# Designing an antibody Fv against a Corynebacterium glutaredoxin family protein

The target is a glutaredoxin family protein from Corynebacterium, possibly just one domain of it.

Target sequence: MKTVELMVRSTCGSCERVAAQIAPVVEKCGAELMLVDVDLDPDNAAEYGDRVPVVVIDGEELACWEVDNADLEAALLA

Starting Fv: VH: QVQLVQSGAEVKKPGASVKVSCKAFGYTSTDYSIHWVRQAPGQGLEWVGWINLSNGITRYAQKFQGRVTMTRDTSISTAYMELSRLRSDDTAVYYCARSELDTYYLLDSWGQGTMVTVSS VL: DIQMTQSPSSVSASVGDRVTIACQASQYISTFLNWYQQRPGKAPQLLIYAASRLQSGVPSRFSGSGSGTDFTLTINSLQPEDFATYYCQQVVATIRTFGGGTKLEIK

The predicted pose of the binder on its target:
Amino acid sequence: MKTVELMVRSTCGSCERVAAQIAPVVEKCGAELMLVDVDLDPDNAAEYGDRVPVVVIDGEELACWEVDNADLEAALLA
Amino acid sequence: QVQLVQSGAEVKKPGASVKVSCKAFGYTSTDYSIHWVRQAPGQGLEWVGWINLSNGITRYAQKFQGRVTMTRDTSISTAYMELSRLRSDDTAVYYCARSELDTYYLLDSWGQGTMVTVSS
Amino acid sequence: DIQMTQSPSSVSASVGDRVTIACQASQYISTFLNWYQQRPGKAPQLLIYAASRLQSGVPSRFSGSGSGTDFTLTINSLQPEDFATYYCQQVVATIRTFGGGTKLEIK
């Protein structure tokens, strides 16, 4: 089972939209979704804060700002 | 409007199994999930798990892992929950509820509930 | 699992009162929180989704607010039919979790 971490920030308007967009795909693929508030960890804020939302699968970044659901599905099923 | 009709009440002894059905009316699509939620007498809601009706993928709360099996028969728009190795603290009303595979995961249609009583 | 904590566990109020129920998540859940109302002897019914959006047919005296980990359900001008138990539910994790519920009793 793979885990999708979506790096987010409370001030990020598009982060909620991308979370809602990918959640059905993650669920369909039998994977887990976790929202990670980057502002709770200085290292995450430094790495991801200017680029949220960031889609990370099992520690490897897939996309930032936007993600194609087909690309996400392919990565989850790989 | 979707209507969910559940099978009737069950009385079981400890160690037995129970299988509850949930039939959906008013839809021809399988683009939804069925969630099972139980409520012991005088207690709150406890999520048991869900099954995706289109592909059969399931997820179960950790507490029920290894004792619960959720299945479906899309030809009759019916989902099933089977709970095995019953014990007295499994006594509860078991609800099925529907969520579209879209956004926000609304449990916007609920069955009437099935009382399962486990007693010696 | 994401734990959901509701407070208070019960509240008594009079018709016409304003009642506020709190729900706190153990992890960040953005606005992926739903509220349910359960009247005695009945199945739960969806009240609010996405933390603040009213389900169709829900009276405007109900409102929801919050984001992240702290959420509030508010009932303005309490009516007799609002006697019920209210549950929050997080819908981010594939393993869903409900709050413990808040029983609202009318004085």

Nothing here is measured in a lab: every structure and every effect on binding is a computational prediction.

## 1. H:I57L

Swapped into the starting design, H:I57L boosts predicted binding. (H: and L: mark the binder's heavy and light chains, target residues have no prefix, and each chain is numbered sequentially.) In CDR-H2, isoleucine rests against G30, while leucine only grazes E27, K28, C29 and G30. Its different branching may suit this helix-to-loop junction, though such light contacts don't explain the gain. This variant becomes the incumbent, the design that the next replacement builds on.

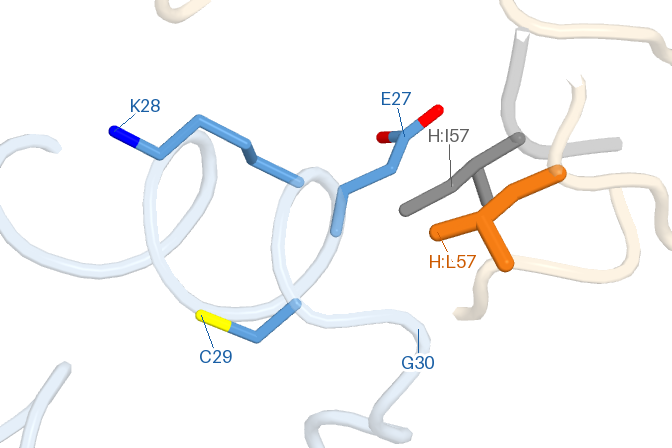
H:I57L beside E27, K28, C29 and G30, with the old side chain in gray, the new one in orange and target residues in blue. In every panel, a dashed line is a polar contact in that particular model; the text goes by what most predictions agree on, which may be fewer bonds.

## 2. L:R96E

For L:R96E, the predicted outcome is a large loss of affinity. The CDR-L3 arginine forms a salt bridge with E27, and with glutamate there the model cannot place the Fv reliably. The likely cause is that an attractive charge pair becomes a repulsive one. Arginine stays.

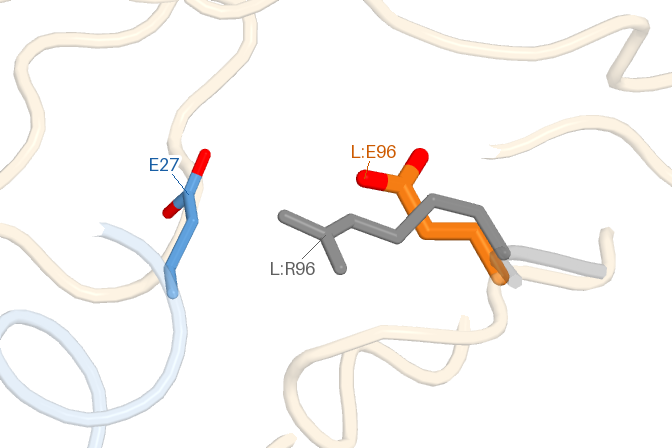
L:R96E with target residue E27.

## 3. H:D102L

In terms of predicted binding, H:D102L is a step backward from the incumbent. Both side chains at this CDR-H3 position merely brush P24, but neighboring H:T103 loses its packing against A20. That suggests the aspartate helps arrange the loop, and it is kept.

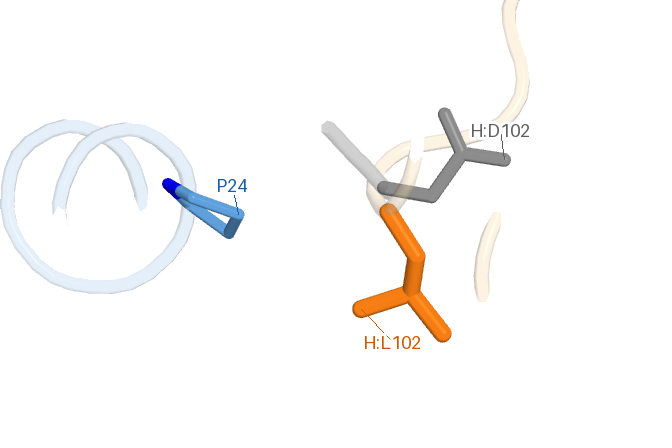
H:D102L near target residue P24.

## 4. L:V92W

Given L:V92W, the model expects sharply diminished binding. Valine in CDR-L3 sits against L35 on a target strand, whereas the tryptophan variant has no dependable bound structure. A hydrophobic contact doesn't imply spare room, and the indole is probably too large. Valine stays.

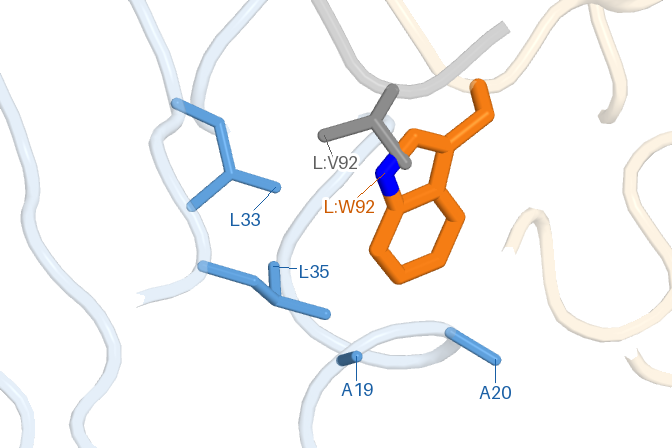
L:V92W among target residues A19, A20, L33 and L35.

## 5. L:A93D

Introduced into the incumbent, L:A93D severely impairs modelled binding. The CDR-L3 alanine makes only glancing contact with E32 and L33. Aspartate puts a negative charge close to E32, and the backbone hydrogen bond between L:T94 and E32 disappears. Repulsion plausibly pushes the loop off the strand, so the replacement is dropped.

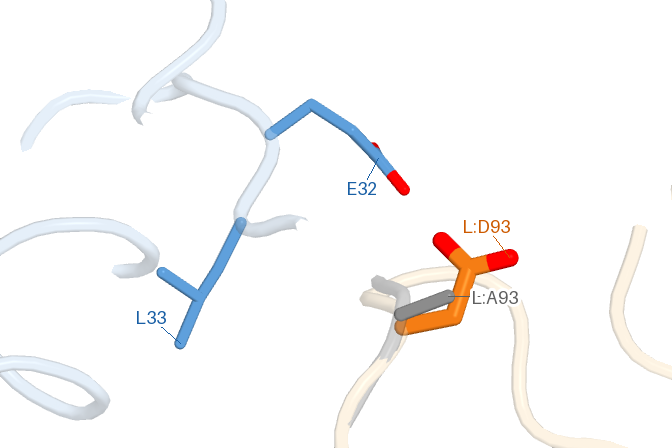
L:A93D next to target residues E32 and L33.

## 6. H:D102N

The prediction for H:D102N is a steep fall in affinity. Asparagine skims P24 just as aspartate does, yet the Fv shifts on the target. Since the side chains are nearly the same shape, charge or hydrogen bonding within the binder may matter, but the contacts don't settle it. The incumbent holds.

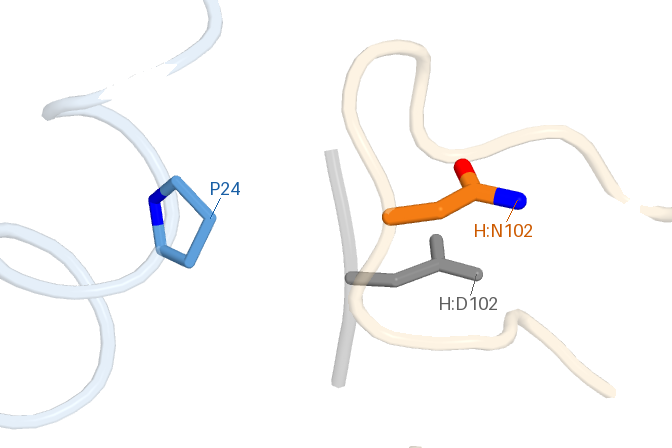
H:D102N with target residue P24.

## 7. H:Y105D

For computed binding, H:Y105D is a setback. The CDR-H3 tyrosine hydrogen bonds to the A23 backbone and to E27, and also lies against E27. Aspartate gives up those interactions and brings a like charge near that glutamate, which probably explains the loss. L:T94 gains a hydrogen bond to the A31 backbone, but the variant is not kept.

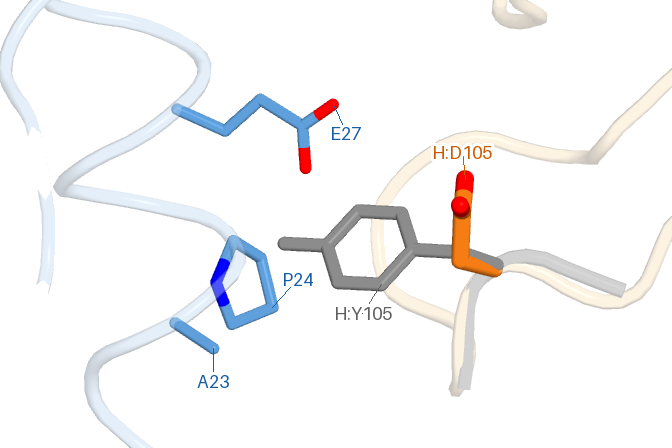
H:Y105D beside target residues A23, P24 and E27.

## 8. H:L57E

With H:L57E, binding is expected to be much weaker. Leucine's light contact along E27 through G30 shrinks to a faint touch on K28, with no salt bridge to that lysine. L:T94 again picks up the A31 backbone. An unpaired acid near E27 may be costly, and leucine remains.

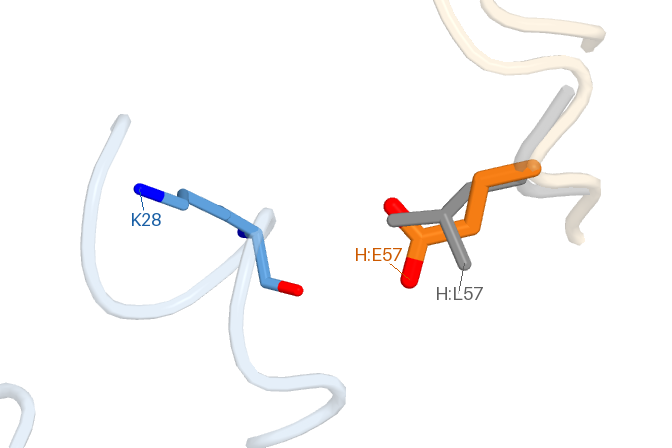
H:L57E near target residue K28, with the old binder laid onto the new pose.

## 9. H:D102G

Placed in the incumbent, H:D102G weakens predicted binding. The marginal contact with P24 persists, so the interface offers no direct explanation. Leucine, asparagine and glycine all fall short here, which is consistent with an indirect role for the carboxylate. Aspartate is retained.

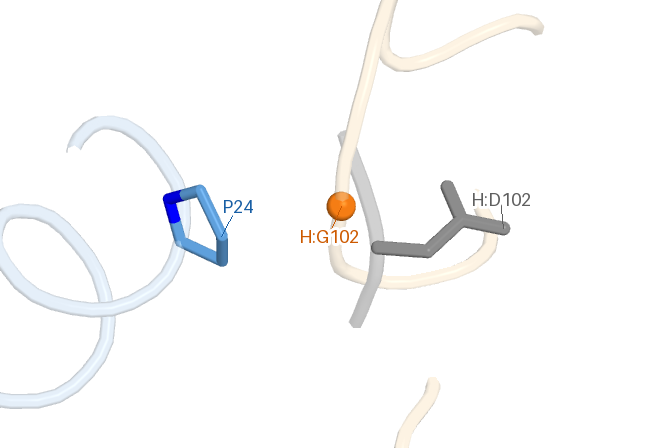
H:D102G alongside target residue P24.

## 10. L:F32L

L:F32L comes with a predicted loss of affinity. The CDR-L1 phenylalanine spans A19 and A20 on the helix and L35 on the strand, while leucine keeps only the alanines. L:Y28 also loses its packing on D37. New contacts from H:Y104 to A20 and H:Y105 to P24 don't make up the difference. The ring's reach appears useful, and it stays.

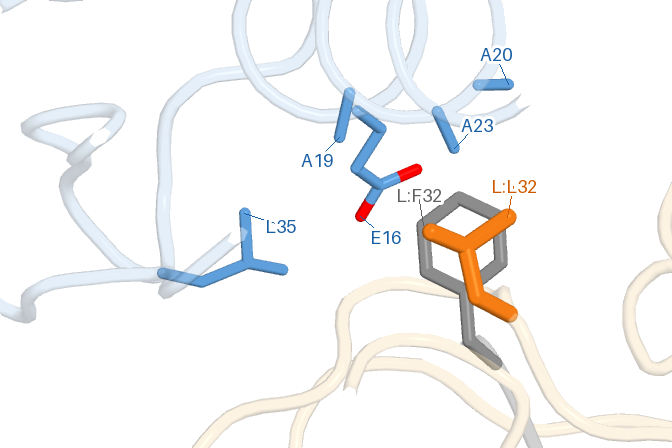
L:F32L among target residues E16, A19, A20, A23 and L35.

## 11. L:S30K

In modelled binding, L:S30K is a long step backward. The CDR-L1 serine lies just within reach of E16 and L35, and lysine leaves the model without a convincing complex. Pairing with E16 looks plausible on paper, but the long side chain may simply not fit. Serine stays.

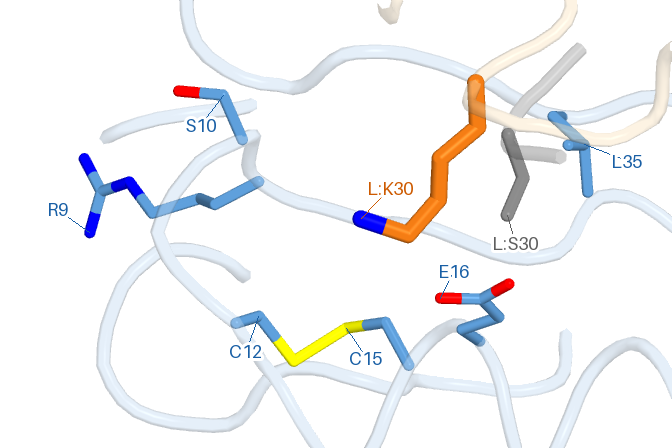
L:S30K with target residues R9, S10, C12, C15, E16 and L35.

## 12. H:R59H

Given H:R59H, the model expects greatly reduced binding. The CDR-H2 arginine makes a salt bridge with E32, whereas histidine only brushes M1 and G30. L:T94 also loses its backbone and side-chain hydrogen bonds to E32. Shorter and mostly neutral, histidine seems unable to support this polar network, and the incumbent stands.

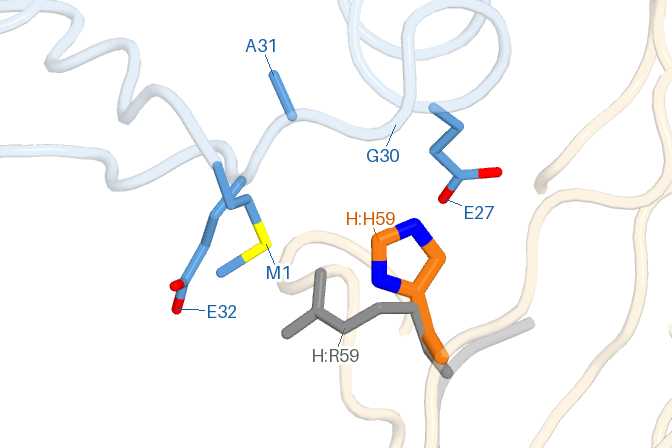
H:R59H near target residues M1, E27, G30, A31 and E32.

## 13. L:T31N and L:R53S

Swapped in together, L:T31N and L:R53S strengthen predicted binding. In CDR-L1, asparagine keeps threonine's packing against E16 but not its hydrogen bond. In CDR-L2, neither L:R53 nor L:S53 contacts the target consistently. Elsewhere, L:F32 trades A20 for A23, H:Y105 loses its hydrogen bond to E27, and L:Y28 comes off D37.

These contacts don't readily explain a gain, and neither replacement can be credited alone. Both carry forward in the new incumbent.

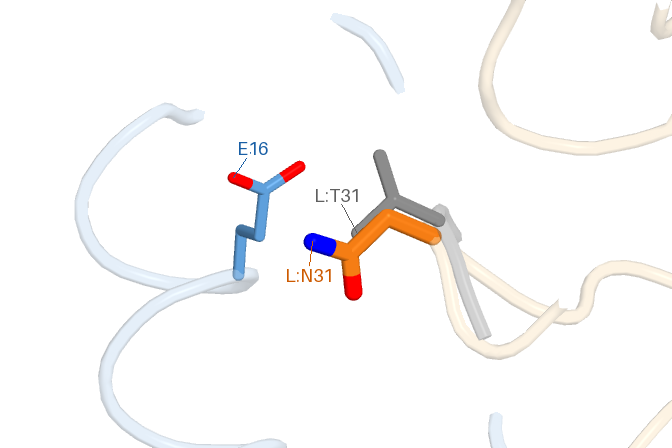
L:T31N beside target residue E16.

## 14. H:L57N and H:T103D

For H:L57N with H:T103D, the predicted result is a major loss of affinity. Where leucine grazes E27 and G30, H:N57 hydrogen bonds to the K28 backbone, as H:N55 now does too. H:Y105 gains packing on A23 and a hydrogen bond to E27. However, H:T103 in CDR-H3 sits against A20 and hydrogen bonds to its backbone, while aspartate makes no lasting contact. L:T94 also loses its packing on E32.

Losing the hold on A20 could be responsible, as could a polar residue at H:57, and this pair cannot separate them. Neither is kept.

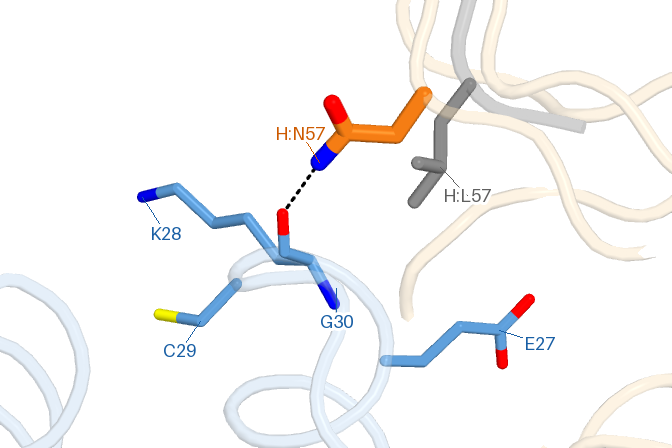
H:L57N with target residues E27, K28, C29 and G30.

## 15. L:T94S

In terms of predicted binding, L:T94S improves on the incumbent. The CDR-L3 threonine has a backbone hydrogen bond to E32 and leans against it. Serine keeps the backbone bond and exchanges the packing for a side-chain hydrogen bond, while L:Y28 regains D37. Removing the methyl group may let the hydroxyl face E32 more comfortably. This variant becomes the incumbent.

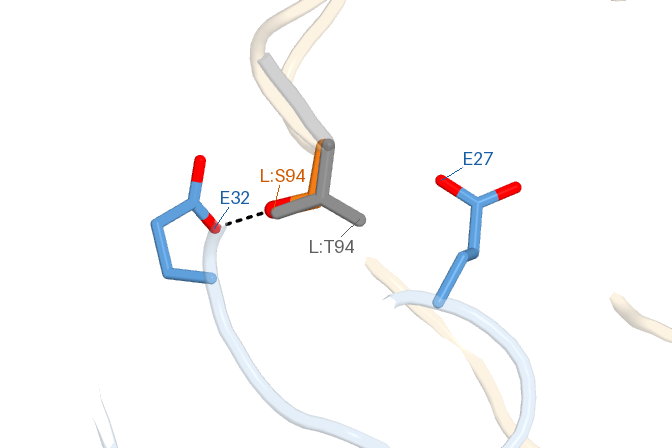
L:T94S next to target residues E27 and E32.

## 16. H:N55S

With H:N55S, the model expects essentially unaltered binding. This CDR-H2 asparagine hydrogen bonds to the K28 backbone in the starting design, but hardly reaches K28 in the incumbent. Serine has no stable target contact, and there seems to be little to lose. The incumbent keeps asparagine.

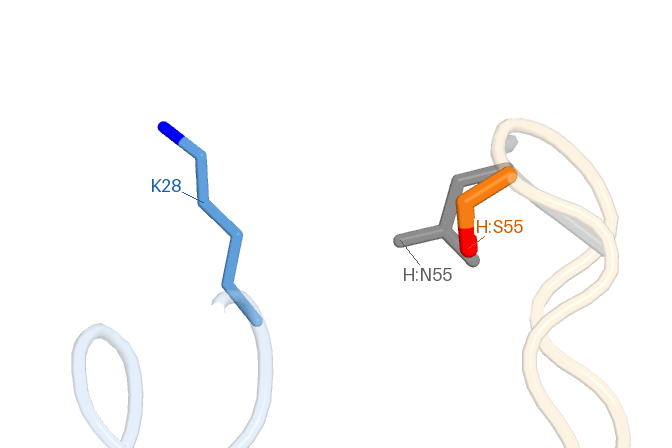
H:N55S near target residue K28.

## 17. L:Y28K

Put into the incumbent, L:Y28K impairs predicted binding. The CDR-L1 tyrosine covers V8, L35 and D37 on the target's strands. Lysine still lies against D37 and adds a salt bridge to it, but leaves V8 and L35, and L:F32 loses L35 as well. The charge pair apparently cannot repay the lost hydrophobic packing, so tyrosine stays.

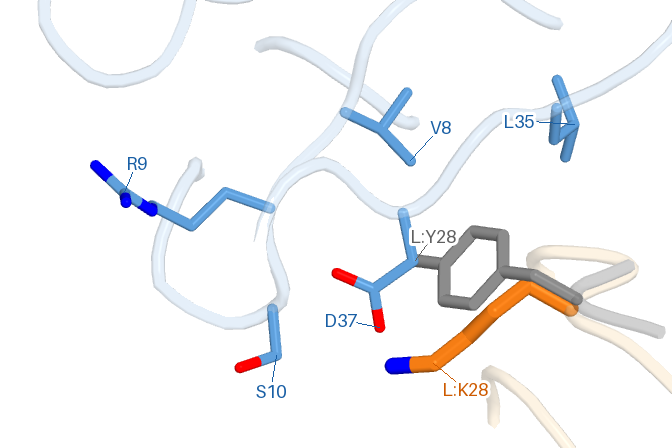
L:Y28K among target residues V8, R9, S10, L35 and D37.

## The resulting design

The best design is variant 15, which carries H:I57L, L:T31N, L:R53S and L:T94S. Its predicted binding is far better than that of the starting Fv, and its interface is modelled with confidence.

Final Fv: VH: QVQLVQSGAEVKKPGASVKVSCKAFGYTSTDYSIHWVRQAPGQGLEWVGWINLSNGLTRYAQKFQGRVTMTRDTSISTAYMELSRLRSDDTAVYYCARSELDTYYLLDSWGQGTMVTVSS VL: DIQMTQSPSSVSASVGDRVTIACQASQYISNFLNWYQQRPGKAPQLLIYAASSLQSGVPSRFSGSGSGTDFTLTINSLQPEDFATYYCQQVVASIRTFGGGTKLEIK

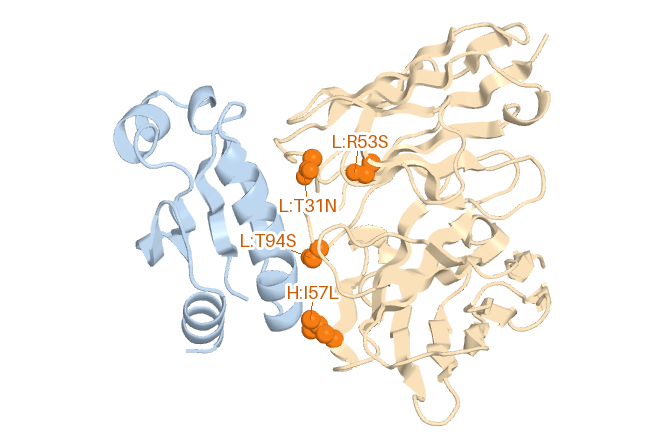
The whole final complex, with the target in pale blue, the binder in pale orange and the side chains that differ from the start as orange spheres.

## What this target wants

Around E27 and E32, the predictions favor positive charge and hydrogen bond donors. L:R96 pairs with E27, against which H:W50 and H:Y105 also pack, and the small hydroxyl side chain of L:S94 bonds to E32. Arginine is preferred over histidine at H:59, although in the final model it bonds to the G30 backbone instead of bridging to E32.

On the nonpolar surface, they favor aromatic rings at L:28, over V8, L35 and D37, and at L:32, across A19, A23 and L35, with compact L:V92 against L33 and L35. The hydroxyl-bearing H:T103 and H:Y105 hold the helix backbone at A20 and A23. Leucine fares best of the residues tried at H:57, aspartate is worth keeping at H:102 despite its scant contact, and L:N31 with L:S53 is supported only as a pair.

The predictions argue against acids near E27 or E32, against bulky side chains at L:30 and L:92, and against giving up aromatic coverage of L35, even in exchange for a salt bridge.